# Fitting a helical minibinder to ribosome silencing factor

How does a small protein cover an oily surface while satisfying the polar groups scattered across it? That is the problem posed by ribosome silencing factor from an unclassified Marinicella, where aromatic and aliphatic side chains lie among carboxylates, hydroxyls and exposed backbone.

The target sequence: MQKIKQLTEETTKAVHHIILESLEDAKAQEITVLDVSHLTSITDHMIICNGTSARHMHSMAKKVIDAIRESGFHIMTTEGFGSSDWLIVDCGDAVVHIMSKDSRGFYHLEGLWDIKLAAE

Our starting binder, with two helices and 64 residues: QKKKLKQLKKIKNQLKPKFKKLKKKAKEQGANPPVRHTLGYIAAAIEEFEEQIEEVEEEIEEEQ

Folding the sequences together gives this model.
Amino acid sequence: MQKIKQLTEETTKAVHHIILESLEDAKAQEITVLDVSHLTSITDHMIICNGTSARHMHSMAKKVIDAIRESGFHIMTTEGFGSSDWLIVDCGDAVVHIMSKDSRGFYHLEGLWDIKLAAE
Amino acid sequence: QKKKLKQLKKIKNQLKPKFKKLKKKAKEQGANPPVRHTLGYIAAAIEEFEEQIEEVEEEIEEEQ
């Protein structure tokens, strides 16, 4: 008898947790999770991490995509496939940025969403 | 209302320079699909704050 993974309502996880688990399994480096739900309604979390090579980055992206789909979530877009610098997997509620160390340092994506509020 | 308006403007005023800086970097590197995707997200966020600011400004005018 073959075991088949099935989607159930009892196995509800937030998609960003599923993504984090798959990135850890793929040996992603320098994982940063940003909660941006207070800055935009388009997504809730941005996850930024490094791969060590083009092959590693593509393997990471593929694992993330597979994990999202196996859990019943939809992929909205992917960008940068074929690149060695920067891949995006966007599933709506979370956006994953898989970058080379150099590309991440050049673009400073974490700083884009680092919004300072005055002390009250 | 005035405190909320100041907070919304502060957030928008931090996002706008960040958008312009990323757009400039994209122009220097020959824009690629990931940077266009990211610019789209920041632009959408700025627009959402502009809409909220307009709503709060109208509420303040109606109360005067």

All structures and effects here are a structural model's predictions, plausible but untested by experiment. Changes always name binder residues, and the partners they touch belong to the target. Each mutant is compared with the parent sequence, meaning the best design so far.

## Q14D, L22Y and E48V

On the first helix, Q14 hydrogen-bonds to the target's K116 backbone and L22 rests against Y107 and L112. On the second, E48 hydrogen-bonds to T40 and S41. In the model, these changes render the binder far less sticky toward the target.

No reliable binding mode emerges. Valine cannot make glutamate's hydrogen bonds, and tyrosine may crowd its site, but the causes are inseparable.

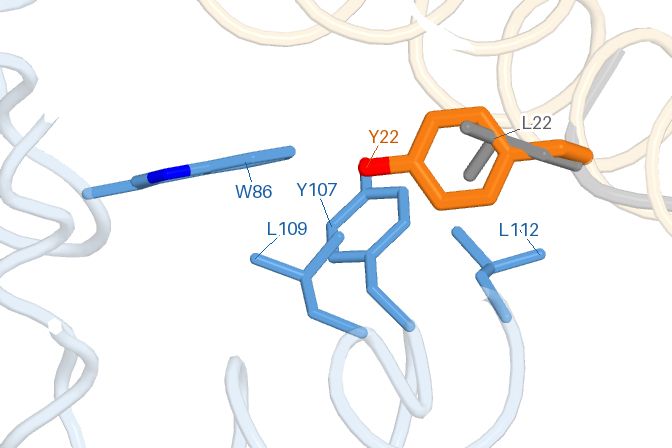
L22Y beside target W86, Y107, L109 and L112, with the old side chain gray, the new one orange and target residues blue. Dashes in these pictures mark polar contacts in a single prediction; the text counts only contacts that most of the models share.

## Q7K, K18F and L22M

Q7 has no lasting partner. K18 hydrogen-bonds to the target's G111 backbone and lies against L112 and I115, while L22 meets Y107 and L112. From what the model says, this trio likely diminishes binding.

K7 stays free, F18 meets H108 and L112, and M22 reaches W86, Y107 and L109. Backbone hydrogen bonds vanish at binder positions 18 and 14, and the new packing apparently fails to compensate.

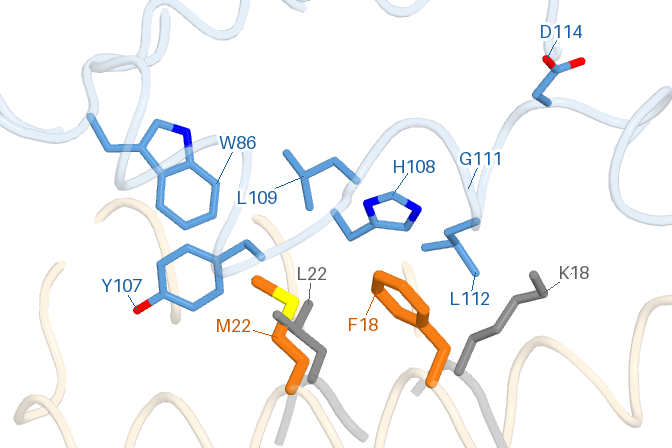
K18F and L22M near target W86, Y107, H108, L109 and L112.

## K18I, K25A and E48K

K18, K25 and E48 hydrogen-bond to the target's backbone at G111, F106 and S41, respectively. This mutant should bind far less tightly than the parent sequence.

The model cannot place it with confidence. Isoleucine and alanine lack side-chain donors, and lysine reverses the charge at 48, so polar anchors probably fail on both helices.

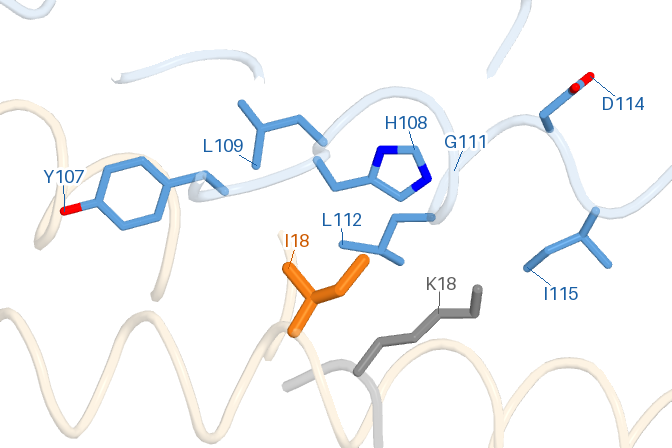
K18I near target G111, L112, D114 and I115.

## K10R, K25L and E48M

K10 only grazes the target's K116, L117 and A118. K25 bonds to the F106 backbone, and E48 to T40 and S41. These changes are predicted to make the binder less sticky.

R10 gains a hydrogen bond to the K116 backbone. L25 still touches F106 and Y107, and M48 touches T40 and S41, but neither hydrogen-bonds. Contact alone seems a poor substitute at these polar spots.

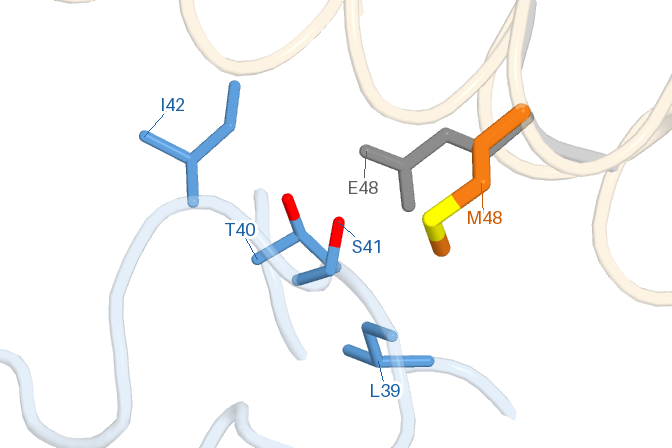
E48M beside target L39, T40, S41 and I42.

## K3R, K10S and H37F

K3 has no stable contact and K10 is peripheral. H37, on the second helix, sits against the target's E79, I88 and D90, hydrogen-bonding to D90. By the model's account, these changes likely leave binding about the same.

R3 stays free and S10 brushes K116. F37 gives up the hydrogen bond but adds T77 and V95, so broader packing may offset the loss. The parent sequence stays.

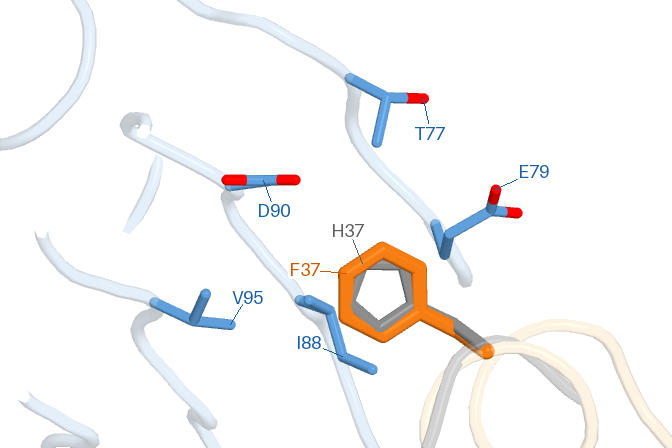
H37F among target T77, E79, I88, D90 and V95.

## K18L, K25L and I42D

Both lysines bond to target backbone, while the binder's I42 nestles against the target's L112 and W113. We expect this mutant to bind much less tightly than the parent sequence.

No dependable arrangement appears. Pressing a carboxylate against oily side chains is probably costly, and both lysine donors are gone too.

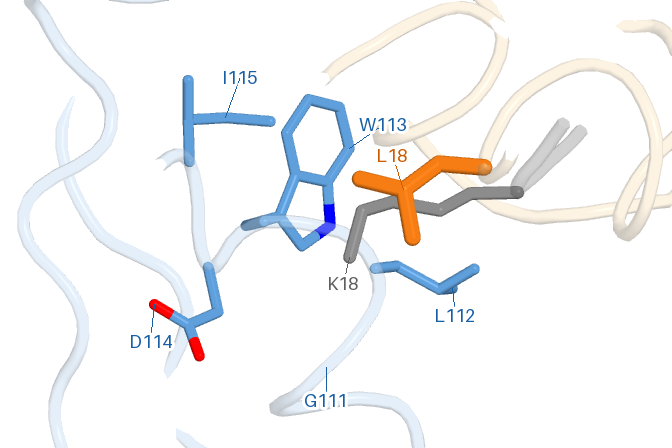
K18L, with the mutant laid onto the parent's pose, near target G111, L112, W113 and I115.

## K18L, A44Y and F49V

K18 bonds to the target's G111 backbone. On the second helix, A44 touches the target's I42 and F49 covers L39. In the prediction, this combination leaves the binder less sticky.

L18 keeps only L112, Y44 finds no new partner, and V49 scarcely reaches L39. Binder Q14 also loses its backbone bond. Fewer polar anchors and thinner cover over L39 could both contribute.

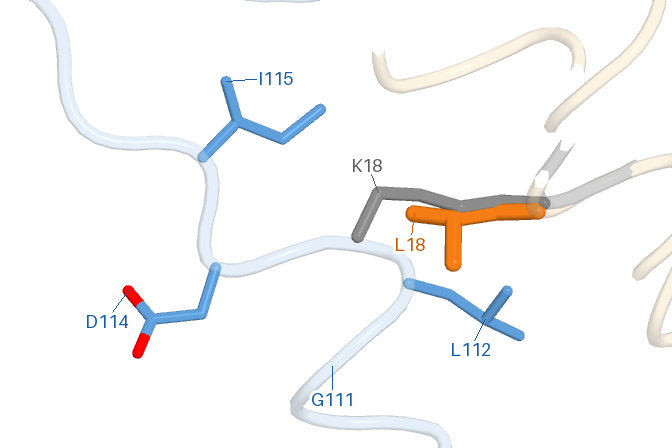
K18L beside target G111, L112, D114 and I115.

## K3R, P33S and Y41I

K3 has no regular partner, and P33, early in the second helix, touches the target's E79. Y41 lies among the target's I42, T43, M46, V95 and W113 and hydrogen-bonds to D90. The model suggests that these changes likely enhance binding.

R3 remains free, while S33 hydrogen-bonds to E79 and the G80 backbone. I41 keeps just M46 and W113; binder H37 gains V95, and E48 loses its bond to T40. Serine's hydroxyl may supply what proline cannot, or isoleucine may fit more comfortably. All three changes enter the parent sequence.

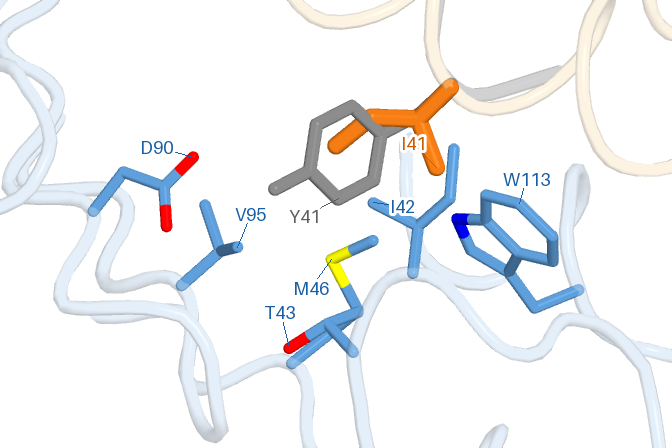
Y41I among target I42, T43, M46, D90, V95 and W113.

## Q14M, L15M and N32G

Q14 and L15 both touch the target's I115, and Q14 also bonds to the K116 backbone. N32, in the connecting loop, skims W86 and Y107. This mutant should hold the target less tightly than the parent sequence.

Both methionines retain I115, but the K116 bond disappears and G32 has no lasting contact. The missing amide is a plausible cause, as is a floppier loop.

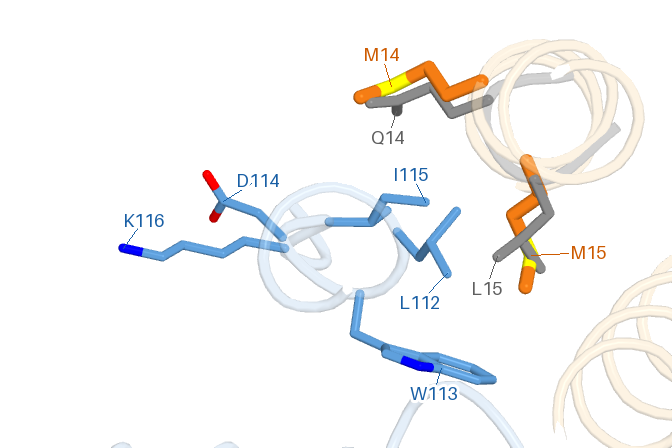
Q14M and L15M near target L112, W113, I115 and K116.

## I11E, K25N, I41Q and E48D

I11 lies against the target's I115 and L117, K25 against F106 and Y107, and I41 against M46 and W113. E48 bonds to S41. As modelled, these changes make the binder much less sticky.

E11 loses I115, N25 loses Y107 and the F106 backbone bond, and Q41 loses M46. D48 still hydrogen-bonds to S41 and adds a bond to T40, so the eroded hydrophobic packing looks the likelier culprit.

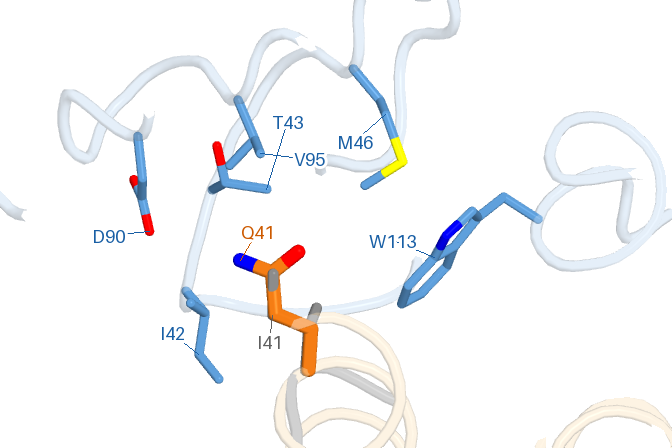
I41Q near target I42, M46, V95 and W113.

## I11R, L22R and E48D

I11 covers the target's I115 and L117, L22 covers Y107 and L112, and E48 reaches S41. According to the model, these changes likely diminish binding sharply.

The binder's placement becomes uncertain. Charged arginines probably suit those oily patches poorly, and we cannot separate out the effect of the shorter acid.

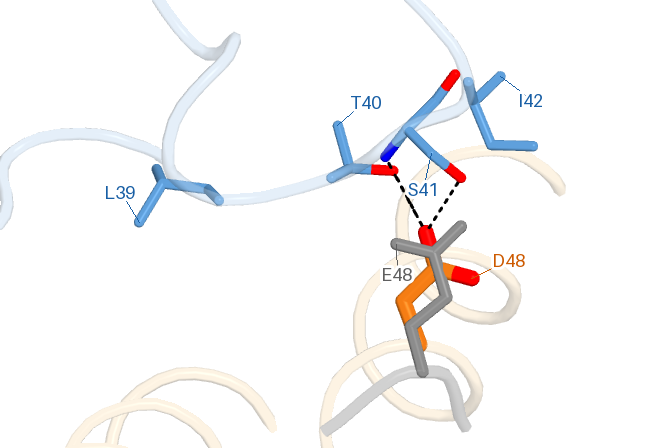
E48D beside target L39, T40, S41 and I42.

## E28R, S33E, P34A and E48Q

E28 brushes the target's F106, and S33 bonds to E79 and G80. P34 fits against E79, G80, W86 and I88, while E48 engages T40 and S41. The mutant should bind far more weakly than the parent sequence.

R28 has no stable partner. E33 loses serine's hydrogen bonds and puts an acid beside E79, A34 keeps only W86 and I88, and Q48 keeps only S41. Charge repulsion and lost packing probably add up.

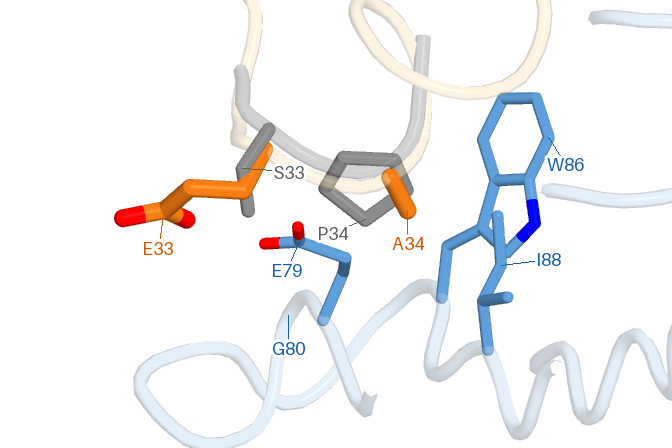
P34A and S33E near target E79, G80, W86 and I88.

## E28Y, S33N and A45N

E28 lightly touches the target's F106, and A45 skims L39 and T40. S33 bonds to E79 and G80. In the computed complex, these changes leave the binder far less sticky.

Y28 finds no regular partner. N45 hydrogen-bonds to T40 and the L39 backbone, but N33 makes neither of serine's bonds, and binder L22 loses L112. Position 33 may need a small hydroxyl, though the contacts do not fully explain so large a drop.

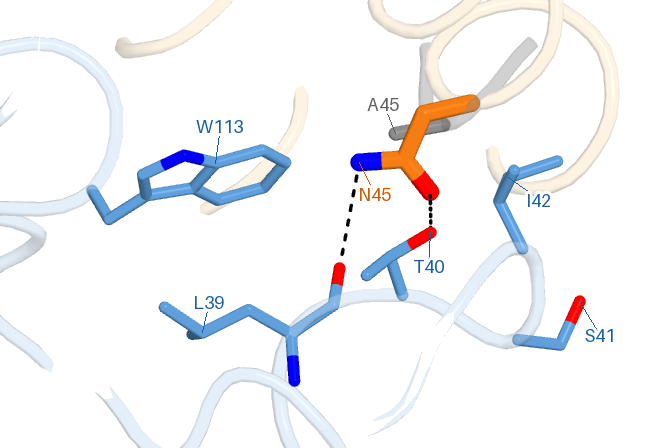
A45N near target L39, T40, S41 and W113.

## K18S, Q29R and I42L

K18 now bonds to the target's backbone at G111 and D114. Q29 touches F106, and the binder's I42 meets L112 and W113. From the model, this set likely strengthens binding.

S18 hydrogen-bonds to the L112 backbone, preserving a polar link that hydrophobic replacements cannot make. R29 keeps F106 and forms a salt bridge with D102, while L42 rests on W113. The salt bridge is an appealing explanation, but no mutant isolates it. We carry all three changes forward.

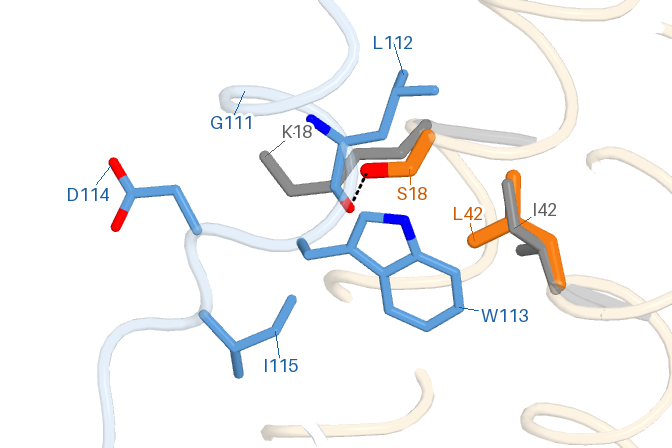
K18S and I42L near target G111, L112, W113 and I115.

## L15Y, A44G and A45R

L15 contacts the target's W113 and I115, A44 its I42, and A45 the edge of L39 and T40. This mutant should bind about as well as the parent sequence.

The binder sits differently, however. Y15 bonds to the H108 backbone, and G44 only brushes L39. R45 bonds to the L112 and I115 backbone and pairs with E120. These contacts apparently replace old ones without net gain, so the parent sequence stands.

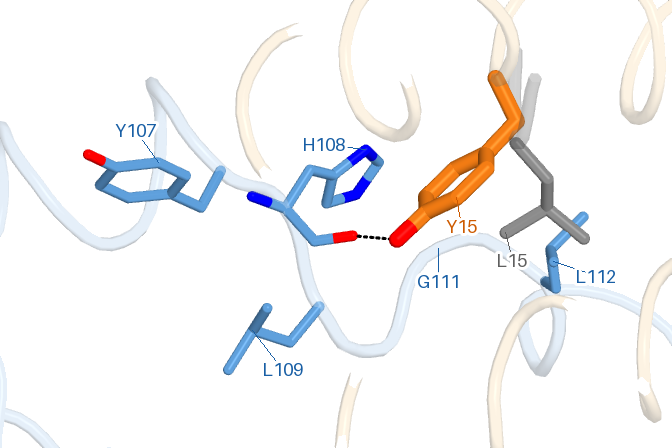
L15Y, with the old binder laid onto the new pose, near target H108, G111 and L112.

## I11V, P17D, F49W and E61A

I11 touches the target's I115 and L117, and F49 lies on L39. Neither P17 nor E61 has a lasting partner. The prediction is that these changes render the binder stickier.

V11 keeps both contacts, and W49 hydrogen-bonds to the L39 backbone, presumably through its indole NH. Binder E48 regains its bond to T40, and I41 reaches the target's I42. D17 and A61 stay free, though removing proline may steady the first helix. The credit cannot be divided, and all four changes are kept.

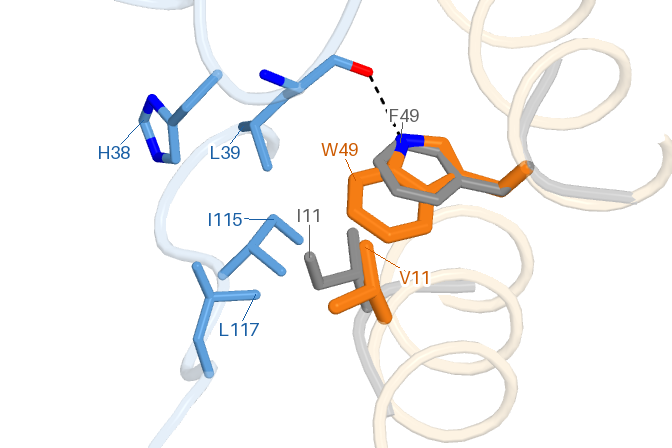
I11V and F49W near target H38, L39, I115 and L117.

## What this target wants

That last mutant is the best design overall, with a confidently modelled interface and far stronger predicted binding than the start.

Its sequence: QKRKLKQLKKVKNQLKDSFKKLKKKAKERGANSPVRHTLGILAAAIEEWEEQIEEVEEEIAEEQ

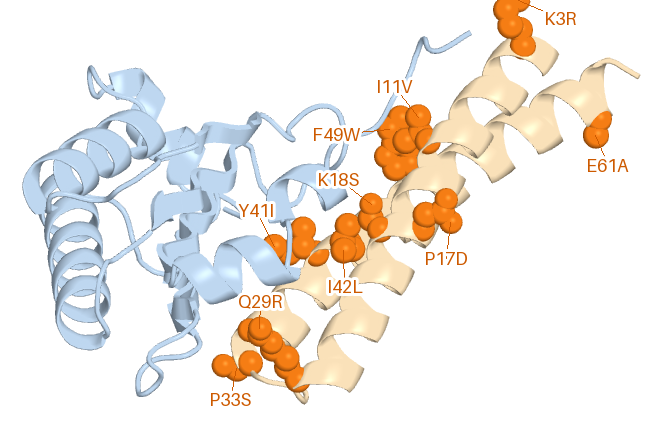
The whole final complex, with the target pale blue, the binder pale orange and side chains that differ from the start as orange spheres.

The predictions favor aliphatic side chains over the target's oily patches. Binder V11 and L15 cover I115, L22 covers Y107 and L112, I41 and L42 meet W113, and P34 fits against W86 and I88.

Around that core, they favor well-placed polar groups. Binder Q14, S18, K25 and W49 hydrogen-bond to target backbone, S33 engages E79 and G80, R29 pairs with D102, and E48 holds T40 and S41. Position 37, beside D90, appears to accept histidine or phenylalanine.

They argue against charges at binder positions 11, 22 and 42, hydrophobic replacements at 14, 18 and 25, glutamate or asparagine at 33, and replacing E48. Because every mutant combines changes, these preferences remain inferences.